Mutating an antibody Fv against a CXXX repeat peptide modification system protein

The target, a CXXX repeat peptide modification system protein from Eubacteriales (possibly one domain of it): MMNHIKVGKVTVAEKNFMLPIYNRRASLEELILTVSEKVHPDLYGKINNDLASTRIEYDNWWQKMQQKYSWKVNQNGYWIMDFNTCEVMLNEECEQANV

The starting Fv, with heavy and light chains each numbered sequentially: VH: QVQLVQSGAEVKKPGSSVKVSCKASGGSFSRYAIGWVRQAPGQGLEWVGSVIFSTGTANYARKFQGRVTITADKSSNIAYMELTSLRFEDTAVYYCARVRRALSFGFYDDFGSGMDVWGQGTTVTVSS VL: QSALTQPPSASGSPGQSVTISCTGTYNEFGNLNYVSWYQQHAGKVPKLMIFEVRFRASGVPDRFSGSKSGNTASLTVSGLQAEDEADYYCSSVGVLKPVIVFGGGTKLTVL

A model of the two together, with the target as the first chain:
């Protein structure tokens, strides 16, 4: 069971900085699934290097935002952003005991 | 309260195999990876590999590639690590640990970072 | 030799602050966004103290803090207490493959 808690917002400018990074990562994640490392090792390597660089940009943005805004953190949760509203949500998984 | 309970100590001969189990209680693995970390006597922590519980996708340290298999049995809530072709230097305590998901949720169903719940450890002794 | 380099030892007197470093390379770890820190008392299982550079795990006192600069992450223990004497490990995740790497560990002694 997932709980969604609004923890904050980013500015439109901050969202606009992230949006192309997000889209590039999404495109590269999809592209790399279409290429066999065994069959096309050089192409796979190039795509994987581009993906790694984009992941670093993606992660740096989140690190910068969390330093600026100090959003709530839980042991089991993670953040997502709504690109339309610039709202940041903390998604929490509710722990259940095994029976 | 999540707990990870591991199988008991093993004494093995060189060239044999060992399979260590790790059962979750008080919670589930469903959105987490299970990592395996070993510690030889007097040495530091060394990652062996991880498995994403929901997909069964595993990843291994290069050092163990070809002789380790890490699996998850979703129905029993148990993860396993099997190490083959045992050597004297494989003598260590083997821990399982639940790996939390990254705070900035990624596109890749990644193995996460930060091992927040640890099993009690399983001593594996390789002796002739 | 680990790809994450820690000093083998550190020390401080009660009430002082001690900082333990963890250095990696950009090519392996990018900007070290996934650094975790673990405390291990002799004979005990490791305990997560800090995850993703600066966030304290549940139940960890605020005198433990994490930061990073360049390719070096740091764990700072302020108000040093006798029970802080332990081994400390940093850990991070590779940027090309999701492999986990531990530093070699730092033995913290409280004088």
């Amino acid at each position: 069971m997932m709980n969604h808690i609004k923890v904050g917002k980013v500015t439109v400018a901050e969202k606009n900085f992230m949006l192309p990074i997000y889209n590039r990562r999404a495109s590269l994640e999809e592209l790399i699934l279409t290429v066999s490392e065994k069959v096309h090792p050089d192409l796979y390597g190039k795509i994987n290097n581009d993906l790694a660089s984009t992941r670093i940009e993606y992660d740096n943005w989140w690190q910068k935002m969390q330093q600026k805004y100090s959003w709530k953190v839980n042991q089991n949760g993670y953040w997502i952003m709504d690109f339309n509203t610039c709202e940041v949500m903390l998604n929490e998984e509710c722990e259940q005991a095994n029976v | 309260q999540v707990q990870l309970v591991q199988s008991g100590a093993e004494v093995k001969k060189p060239g044999s195999s060992v399979k260590v189990s790790c059962k979750a209680s008080g919670g589930s693995f469903s959105r987490y990876a299970i990592g395996w970390v070993r510690q030889a006597p007097g040495q530091g922590l060394e990652w062996v590999g991880s498995v994403i519980f929901s997909t069964g996708t595993a990843n291994y340290a290069r050092k163990f590639q070809g002789r380790v298999t890490i699996t998850a049995d979703k129905s029993s809530n148990i993860a396993y690590m099997e190490l083959t072709s045992l050597r004297f230097e494989d003598t260590a305590v083997y821990y399982c640990a639940r790996v939390r998901r990254a705070l900035s949720f990624g596109f890749y169903d990644d193995f996460g970072s930060g091992m927040d719940v640890w099993g009690q450890g399983t001593t594996v002794t390789v002796s002739s | 030799q680990s790809a994450l380099t820690q000093p083998p030892s550190a020390s401080g007197s009660p009430g002082q602050s001690v900082t333990i470093s963890c250095t990696g390379t950009y090519n392996e770890f990018g900007n070290l966004n996934y650094v975790s820190w673990y405390q291990q008392h002799a004979g005990k299982v490791p305990k997560l103290m800090i995850f993703e550079v600066r966030f304290r795990a549940s139940g960890v006192p605020d005198r433990f803090s994490g930061s990073k600069s360049g390719n070096t992450a740091s764990l700072t223990v302020s108000g040093l207490q006798a029970e802080d004497e332990a081994d400390y490990y940093c850990s991070s995740v590779g940027v090309l493959k999701p492999v986990i790497v531990f530093g070699g560990g730092t033995k913290l002694t409280v004088l």

Every gain, loss and unchanged result below is a computational estimate, as are the structures, and none has been measured.

1. Light P98N, in CDR-L3, is predicted to bind worse than the starting design, which remains the running best. Neither proline nor asparagine holds a lasting contact with the target, and new contacts appear elsewhere, so the contacts do not explain the loss. Proline restricts the backbone and may help shape this loop.

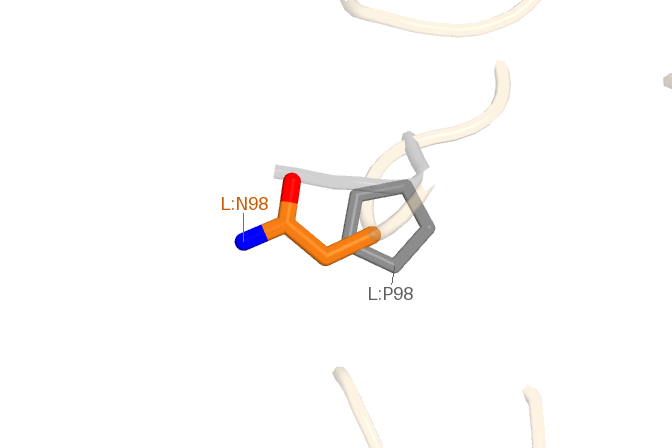
Light P98N, with no target residue near enough to draw; close-ups show the old side chain in gray, the new in orange and target residues in blue. Only one of the repeated predictions is pictured each time, with dashes for its possible hydrogen bonds; a bond that most other predictions lack is treated as absent in the text.

2. Heavy S104I, in CDR-H3, leaves computed binding about the same and is not kept. Serine lies against target Trp62, while the larger isoleucine also reaches Tyr58 and Asp59 on that helix. Elsewhere, hydrogen bonds are both made and broken. There seems to be room here, but filling it brings no net gain.

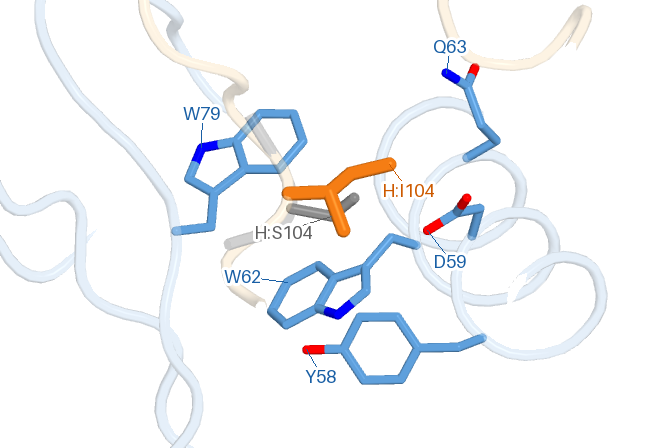
Heavy S104I with target Tyr58, Asp59, Trp62, Gln63 and Trp79.

3. With heavy Y108R/light L96Q, the modelled interface holds level, and the starting design stays. In CDR-H3, tyrosine rests against target Glu29, but arginine finds no stable partner despite that nearby acid. In CDR-L3, glutamine trades leucine's contacts with target Asn48, Asn49 and Ala52 for a hydrogen bond to Asn48. Either the old contacts matter little or the changes offset each other.

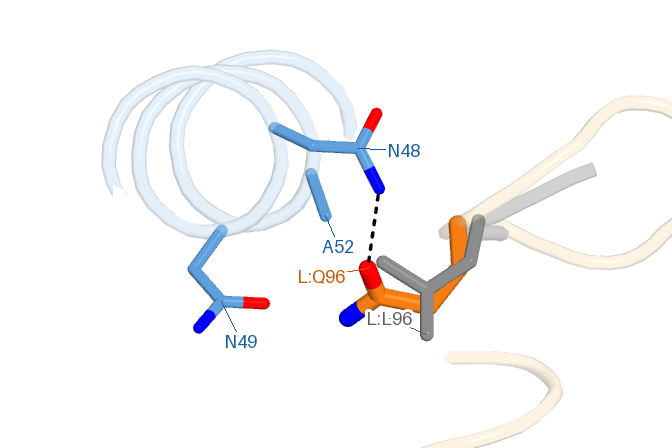
Light L96Q with target Asn48, Asn49 and Ala52.

4. Light N31F/A57M makes computed binding go down and is dropped. Before the change, light Asn31 in CDR-L1 hydrogen-bonds to target Asn60, and light Ala57 in CDR-L2 grazes target Gln75. Afterwards the complex cannot be placed reliably, so the new contacts are unknown. Both replacements add bulk and phenylalanine cannot make that hydrogen bond, but neither can be singled out.

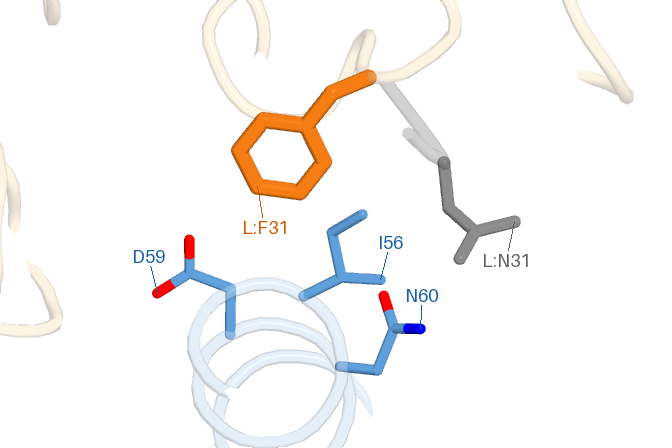
Light N31F with target Ile56, Asp59 and Asn60.

5. Heavy F105Y, in CDR-H3, is predicted to bind about as well as the running best and is set aside. Phenylalanine lies against target Tyr78, and its backbone hydrogen-bonds to target Tyr58. Tyrosine keeps neither contact consistently, which suggests that they are dispensable.

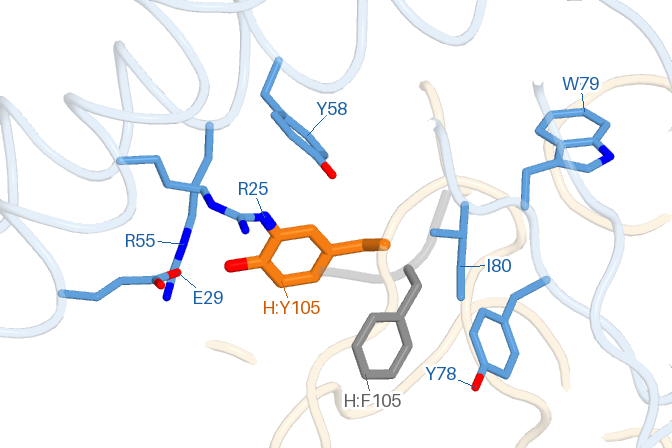
Heavy F105Y with target Arg25, Glu29, Arg55, Tyr58, Tyr78, Trp79 and Ile80.

6. For heavy Y32I, in CDR-H1, computed binding is essentially unchanged, so the starting design stands. Tyrosine hydrogen-bonds to Asn76 in a target loop, whereas isoleucine has no polar group and makes no persistent contact. The bond may be worth little because water can replace it.

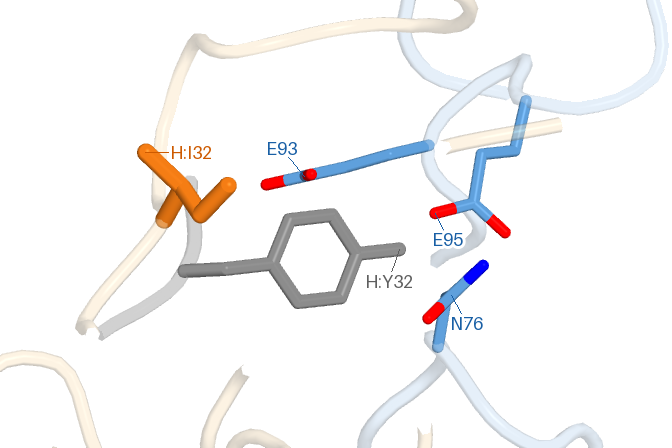
Heavy Y32I with target Asn76, Glu93 and Glu95.

7. Heavy Y108G/light Y34R improves the modelled interface and becomes the running best. Light Tyr34, in CDR-L1, touches and hydrogen-bonds to target Asp59; arginine forms a salt bridge instead, a natural match for this acid. Glycine gives up the contact with target Glu29, while heavy Phe107 gains target Tyr58 and heavy Asp110 pairs with target Arg25. Charge pairing and a freer CDR-H3 are both plausible causes, and this candidate cannot separate them.

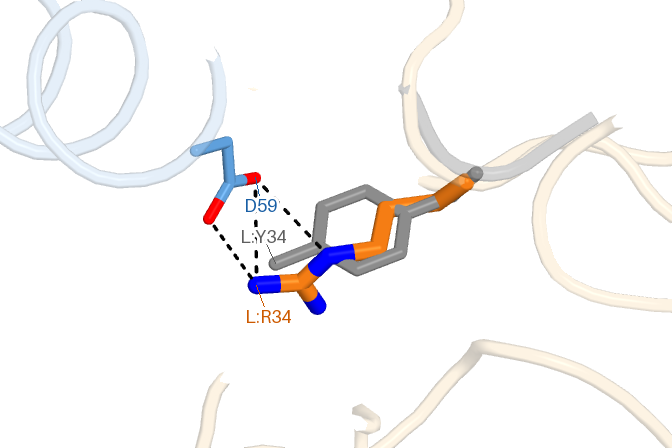
Light Y34R with target Asp59.

8. Computed binding goes up with heavy F107P, which is carried forward. Phenylalanine at this CDR-H3 position contacts target Tyr22, Arg25, Ala26 and Tyr58. Proline still touches Tyr22, Ala26 and Tyr58, and its backbone now hydrogen-bonds to Arg25. Heavy Asp109 replaces heavy Asp110 as that arginine's salt-bridge partner. Proline may hold the loop in a shape that suits these helices.

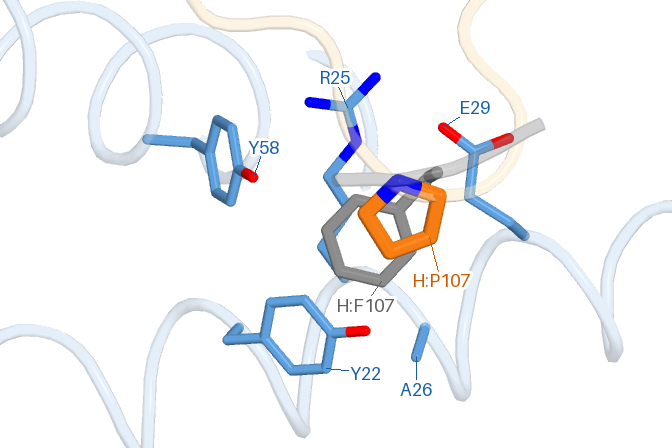
Heavy F107P with target Tyr22, Arg25, Ala26, Glu29 and Tyr58.

9. Heavy P107I makes the modelled interface deteriorate, so proline stays. Isoleucine retains target Tyr22 and Ala26 but loses Tyr58 and the backbone bond to Arg25, and heavy Phe111 leaves target Arg55. Since proline outperforms both an aromatic and an aliphatic side chain, backbone shape probably matters more here than hydrophobic bulk.

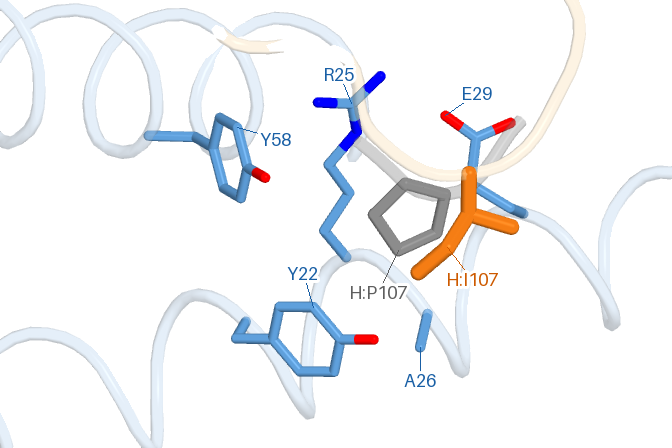
Heavy P107I with target Tyr22, Arg25, Ala26, Glu29 and Tyr58.

10. Heavy L103V, in CDR-H3, is predicted to bind far worse and is discarded. Like leucine, valine touches target Val73 and Trp79 and bonds backbone to backbone with Trp79, on a strand. The losses lie further along the loop: heavy Ser104, Pro107 and Phe111 let go of target Asp59, Tyr58 and Arg55, respectively. Leucine's precise shape may seat the whole loop in a way that the shorter, β-branched valine cannot.

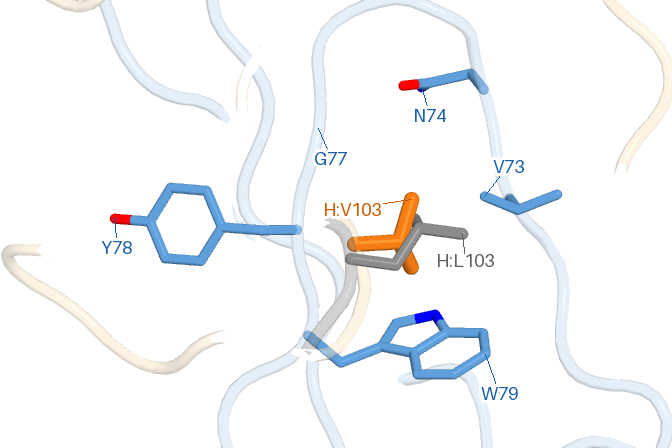
Heavy L103V with target Val73, Asn74, Gly77, Tyr78 and Trp79.

11. With heavy G108I, computed binding goes down, and glycine is retained. Glycine only brushes target Arg25 and Glu29, and isoleucine only Glu29. Among shifts elsewhere, heavy Arg31 loses its salt bridge to target Glu93 and heavy Phe105 its backbone bond to target Tyr58. A large side chain seems to gain little here, and glycine may allow a bend that isoleucine resists.

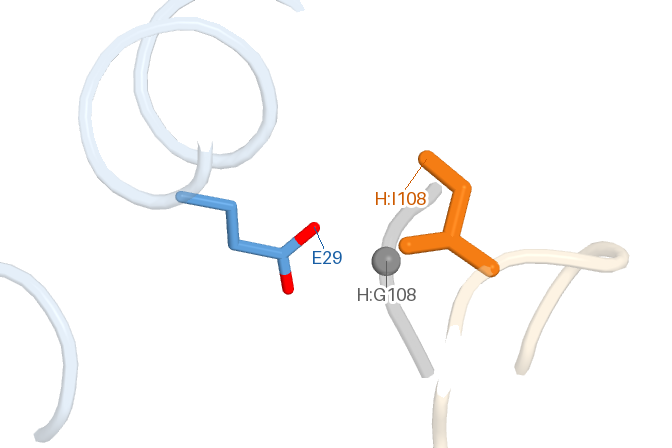
Heavy G108I with target Glu29, the old binder laid onto the new pose.

12. The modelled interface deteriorates sharply with heavy S30K/light R34Y, and the running best is unchanged. Heavy position 30, in CDR-H1, has no regular target contact as serine or lysine. Restoring light Tyr34 swaps the salt bridge to target Asp59 for a hydrogen bond and packing, and CDR-H3 loses contacts along the same helix. Together with candidate 7, this points toward light Arg34, although neither candidate changes it alone.

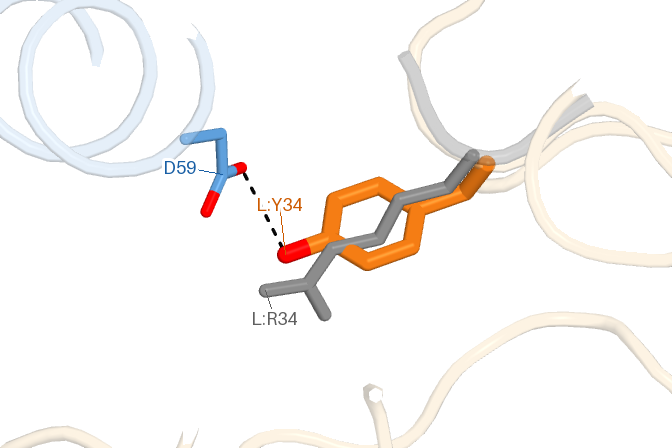
Light R34Y with target Asp59.

13. Light V53A, in CDR-L2, has no appreciable effect on computed binding and is not adopted. Valine just grazes target Gln63, and alanine falls out of contact. Neighboring light Arg54 gains hydrogen bonds to target Gln63 and Gln66, while heavy Arg31 loses its salt bridge to target Glu93. The valine itself appears to contribute little.

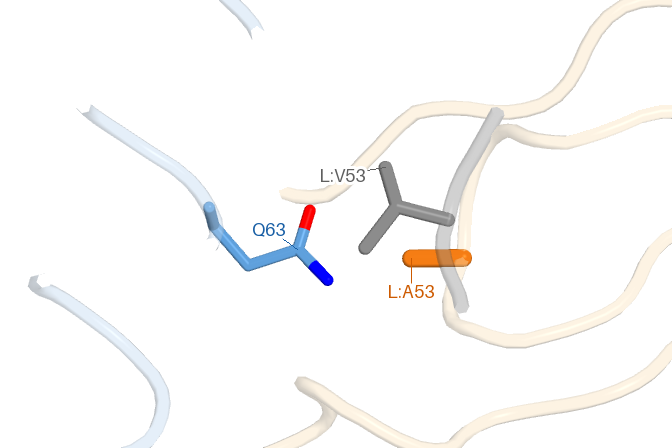
Light V53A with target Gln63.

14. Heavy L103F/F105S is predicted to bind much worse and is rejected. Phenylalanine at 103 keeps leucine's contacts with target Val73 and Trp79 and adds Gly77. Serine at 105 only skims target Tyr58 and Tyr78, and heavy Pro107 loses target Tyr22 and its bond to Arg25. Extra bulk at 103, the missing ring at 105, or both may unsettle CDR-H3.

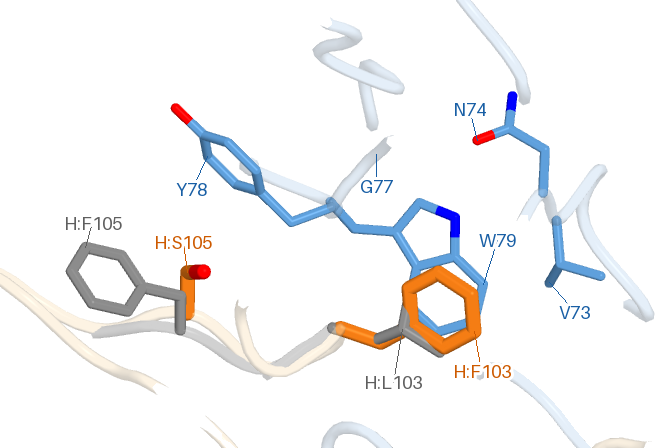
Heavy L103F/F105S with target Val73, Asn74, Gly77, Tyr78 and Trp79.

15. With heavy G106Y/light N33Y, computed binding goes up, giving a new running best. In CDR-H3, glycine hardly reaches target Arg25 and Tyr58; tyrosine lies against both and against Glu29, to which it hydrogen-bonds. In CDR-L1, tyrosine gives up asparagine's bonds to target Asn60 and Gln63, keeps Asp59 and adds Arg55. Heavy Pro107 loses target Tyr22 and its bond to Arg25. Broader coverage of the helices may outweigh these losses, though neither tyrosine can be credited alone.

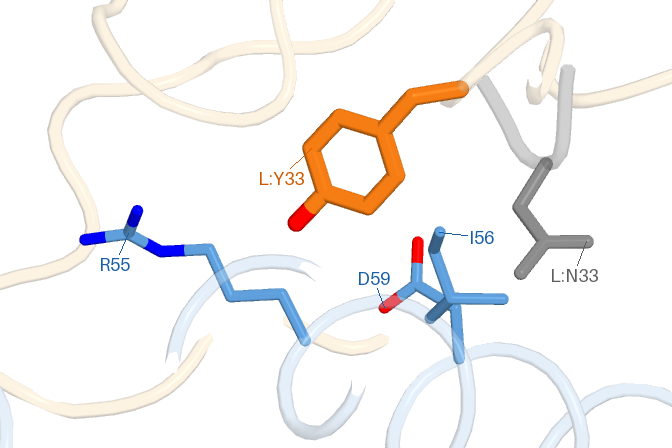
Light N33Y with target Arg55, Ile56 and Asp59, the old binder laid onto the new pose.

16. Heavy F105L leaves the modelled interface about as good as before and is not carried forward. Leucine preserves the contact with target Tyr78 and regains the backbone bond to Tyr58, while heavy Tyr106 loses target Glu29. With tyrosine also tolerated earlier, position 105 seems to accept various large side chains.

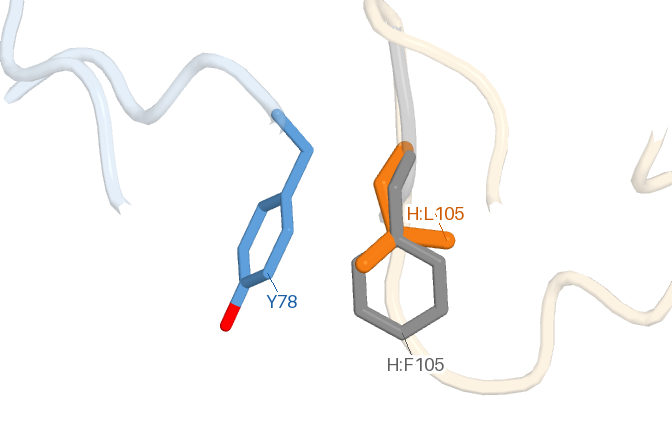
Heavy F105L with target Tyr78.

17. Heavy L103W/light L96V sends computed binding steeply down and is not kept. Tryptophan retains target Trp79 and the backbone bond, but leaves Val73 for Trp62 and Gln63. Heavy Ser104, Tyr106 and Phe111 all lose contacts with the target helices. Light Val96 keeps target Asn48 and Ala52 and adds Leu51 and a backbone bond to Arg55. A poor fit at 103 would agree with the other replacements there, but the valine may share the blame.

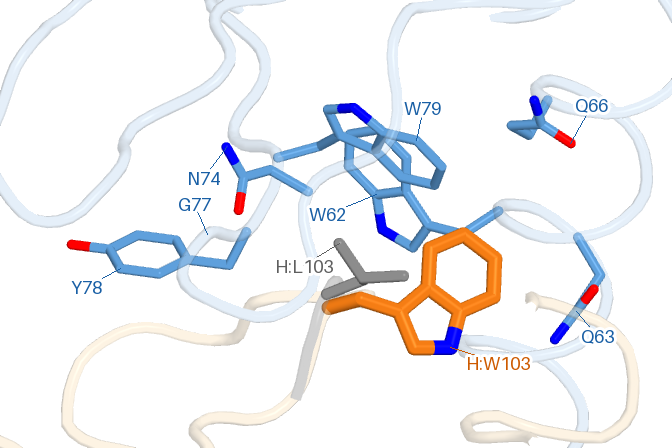
Heavy L103W with target Trp62, Gln63, Gln66, Asn74, Gly77, Tyr78 and Trp79.

The best design overall is candidate 15, which carries heavy G106Y/F107P/Y108G and light N33Y/Y34R. It has a confidently modelled interface and is predicted to bind far better than the start.

Its sequence: VH: QVQLVQSGAEVKKPGSSVKVSCKASGGSFSRYAIGWVRQAPGQGLEWVGSVIFSTGTANYARKFQGRVTITADKSSNIAYMELTSLRFEDTAVYYCARVRRALSFYPGDDFGSGMDVWGQGTTVTVSS VL: QSALTQPPSASGSPGQSVTISCTGTYNEFGNLYRVSWYQQHAGKVPKLMIFEVRFRASGVPDRFSGSKSGNTASLTVSGLQAEDEADYYCSSVGVLKPVIVFGGGTKLTVL

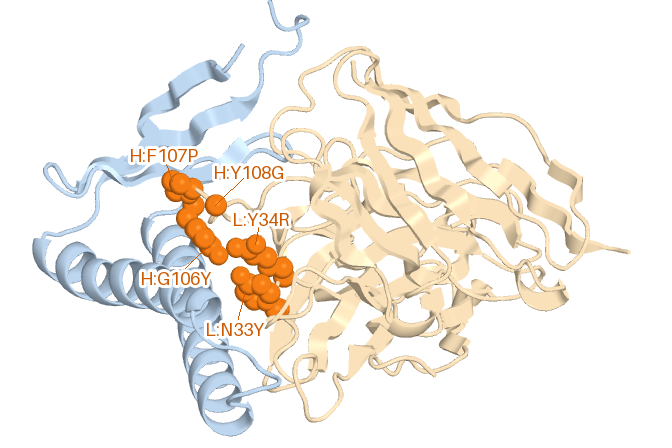
The final complex, with the target pale blue, the binder pale orange and side chains that differ from the start as orange spheres.

Against this target, the predictions favor a CDR-H3 that spans the Trp79 strand and the neighboring helices. Heavy 103 wants leucine beside target Val73 and Trp79: every candidate replacing it is predicted to bind far worse despite keeping the backbone bond, although only valine is tried alone. Proline at heavy 107 and glycine at heavy 108 are favored, probably for loop shape.

On the helices, the predictions favor a positive charge at light 34, facing target Asp59. They also favor tyrosines at heavy 106, against target Arg25, Glu29 and Tyr58, and at light 33, against target Arg55 and Asp59. All of these preferences come from paired mutations. In the final model, light Arg54 and Phe55 cover the region around target Gln63 and Gln66, and light Val95 and Leu96 lie along the helix bearing Ala52, though no single mutation tests them.

Heavy 32, 104 and 105 and light 53 tolerate the single mutations tried. The predictions argue against changing the size of heavy Leu103, placing isoleucine at heavy 107 or 108, replacing light Pro98 with asparagine, or enlarging light 31 and 57 together.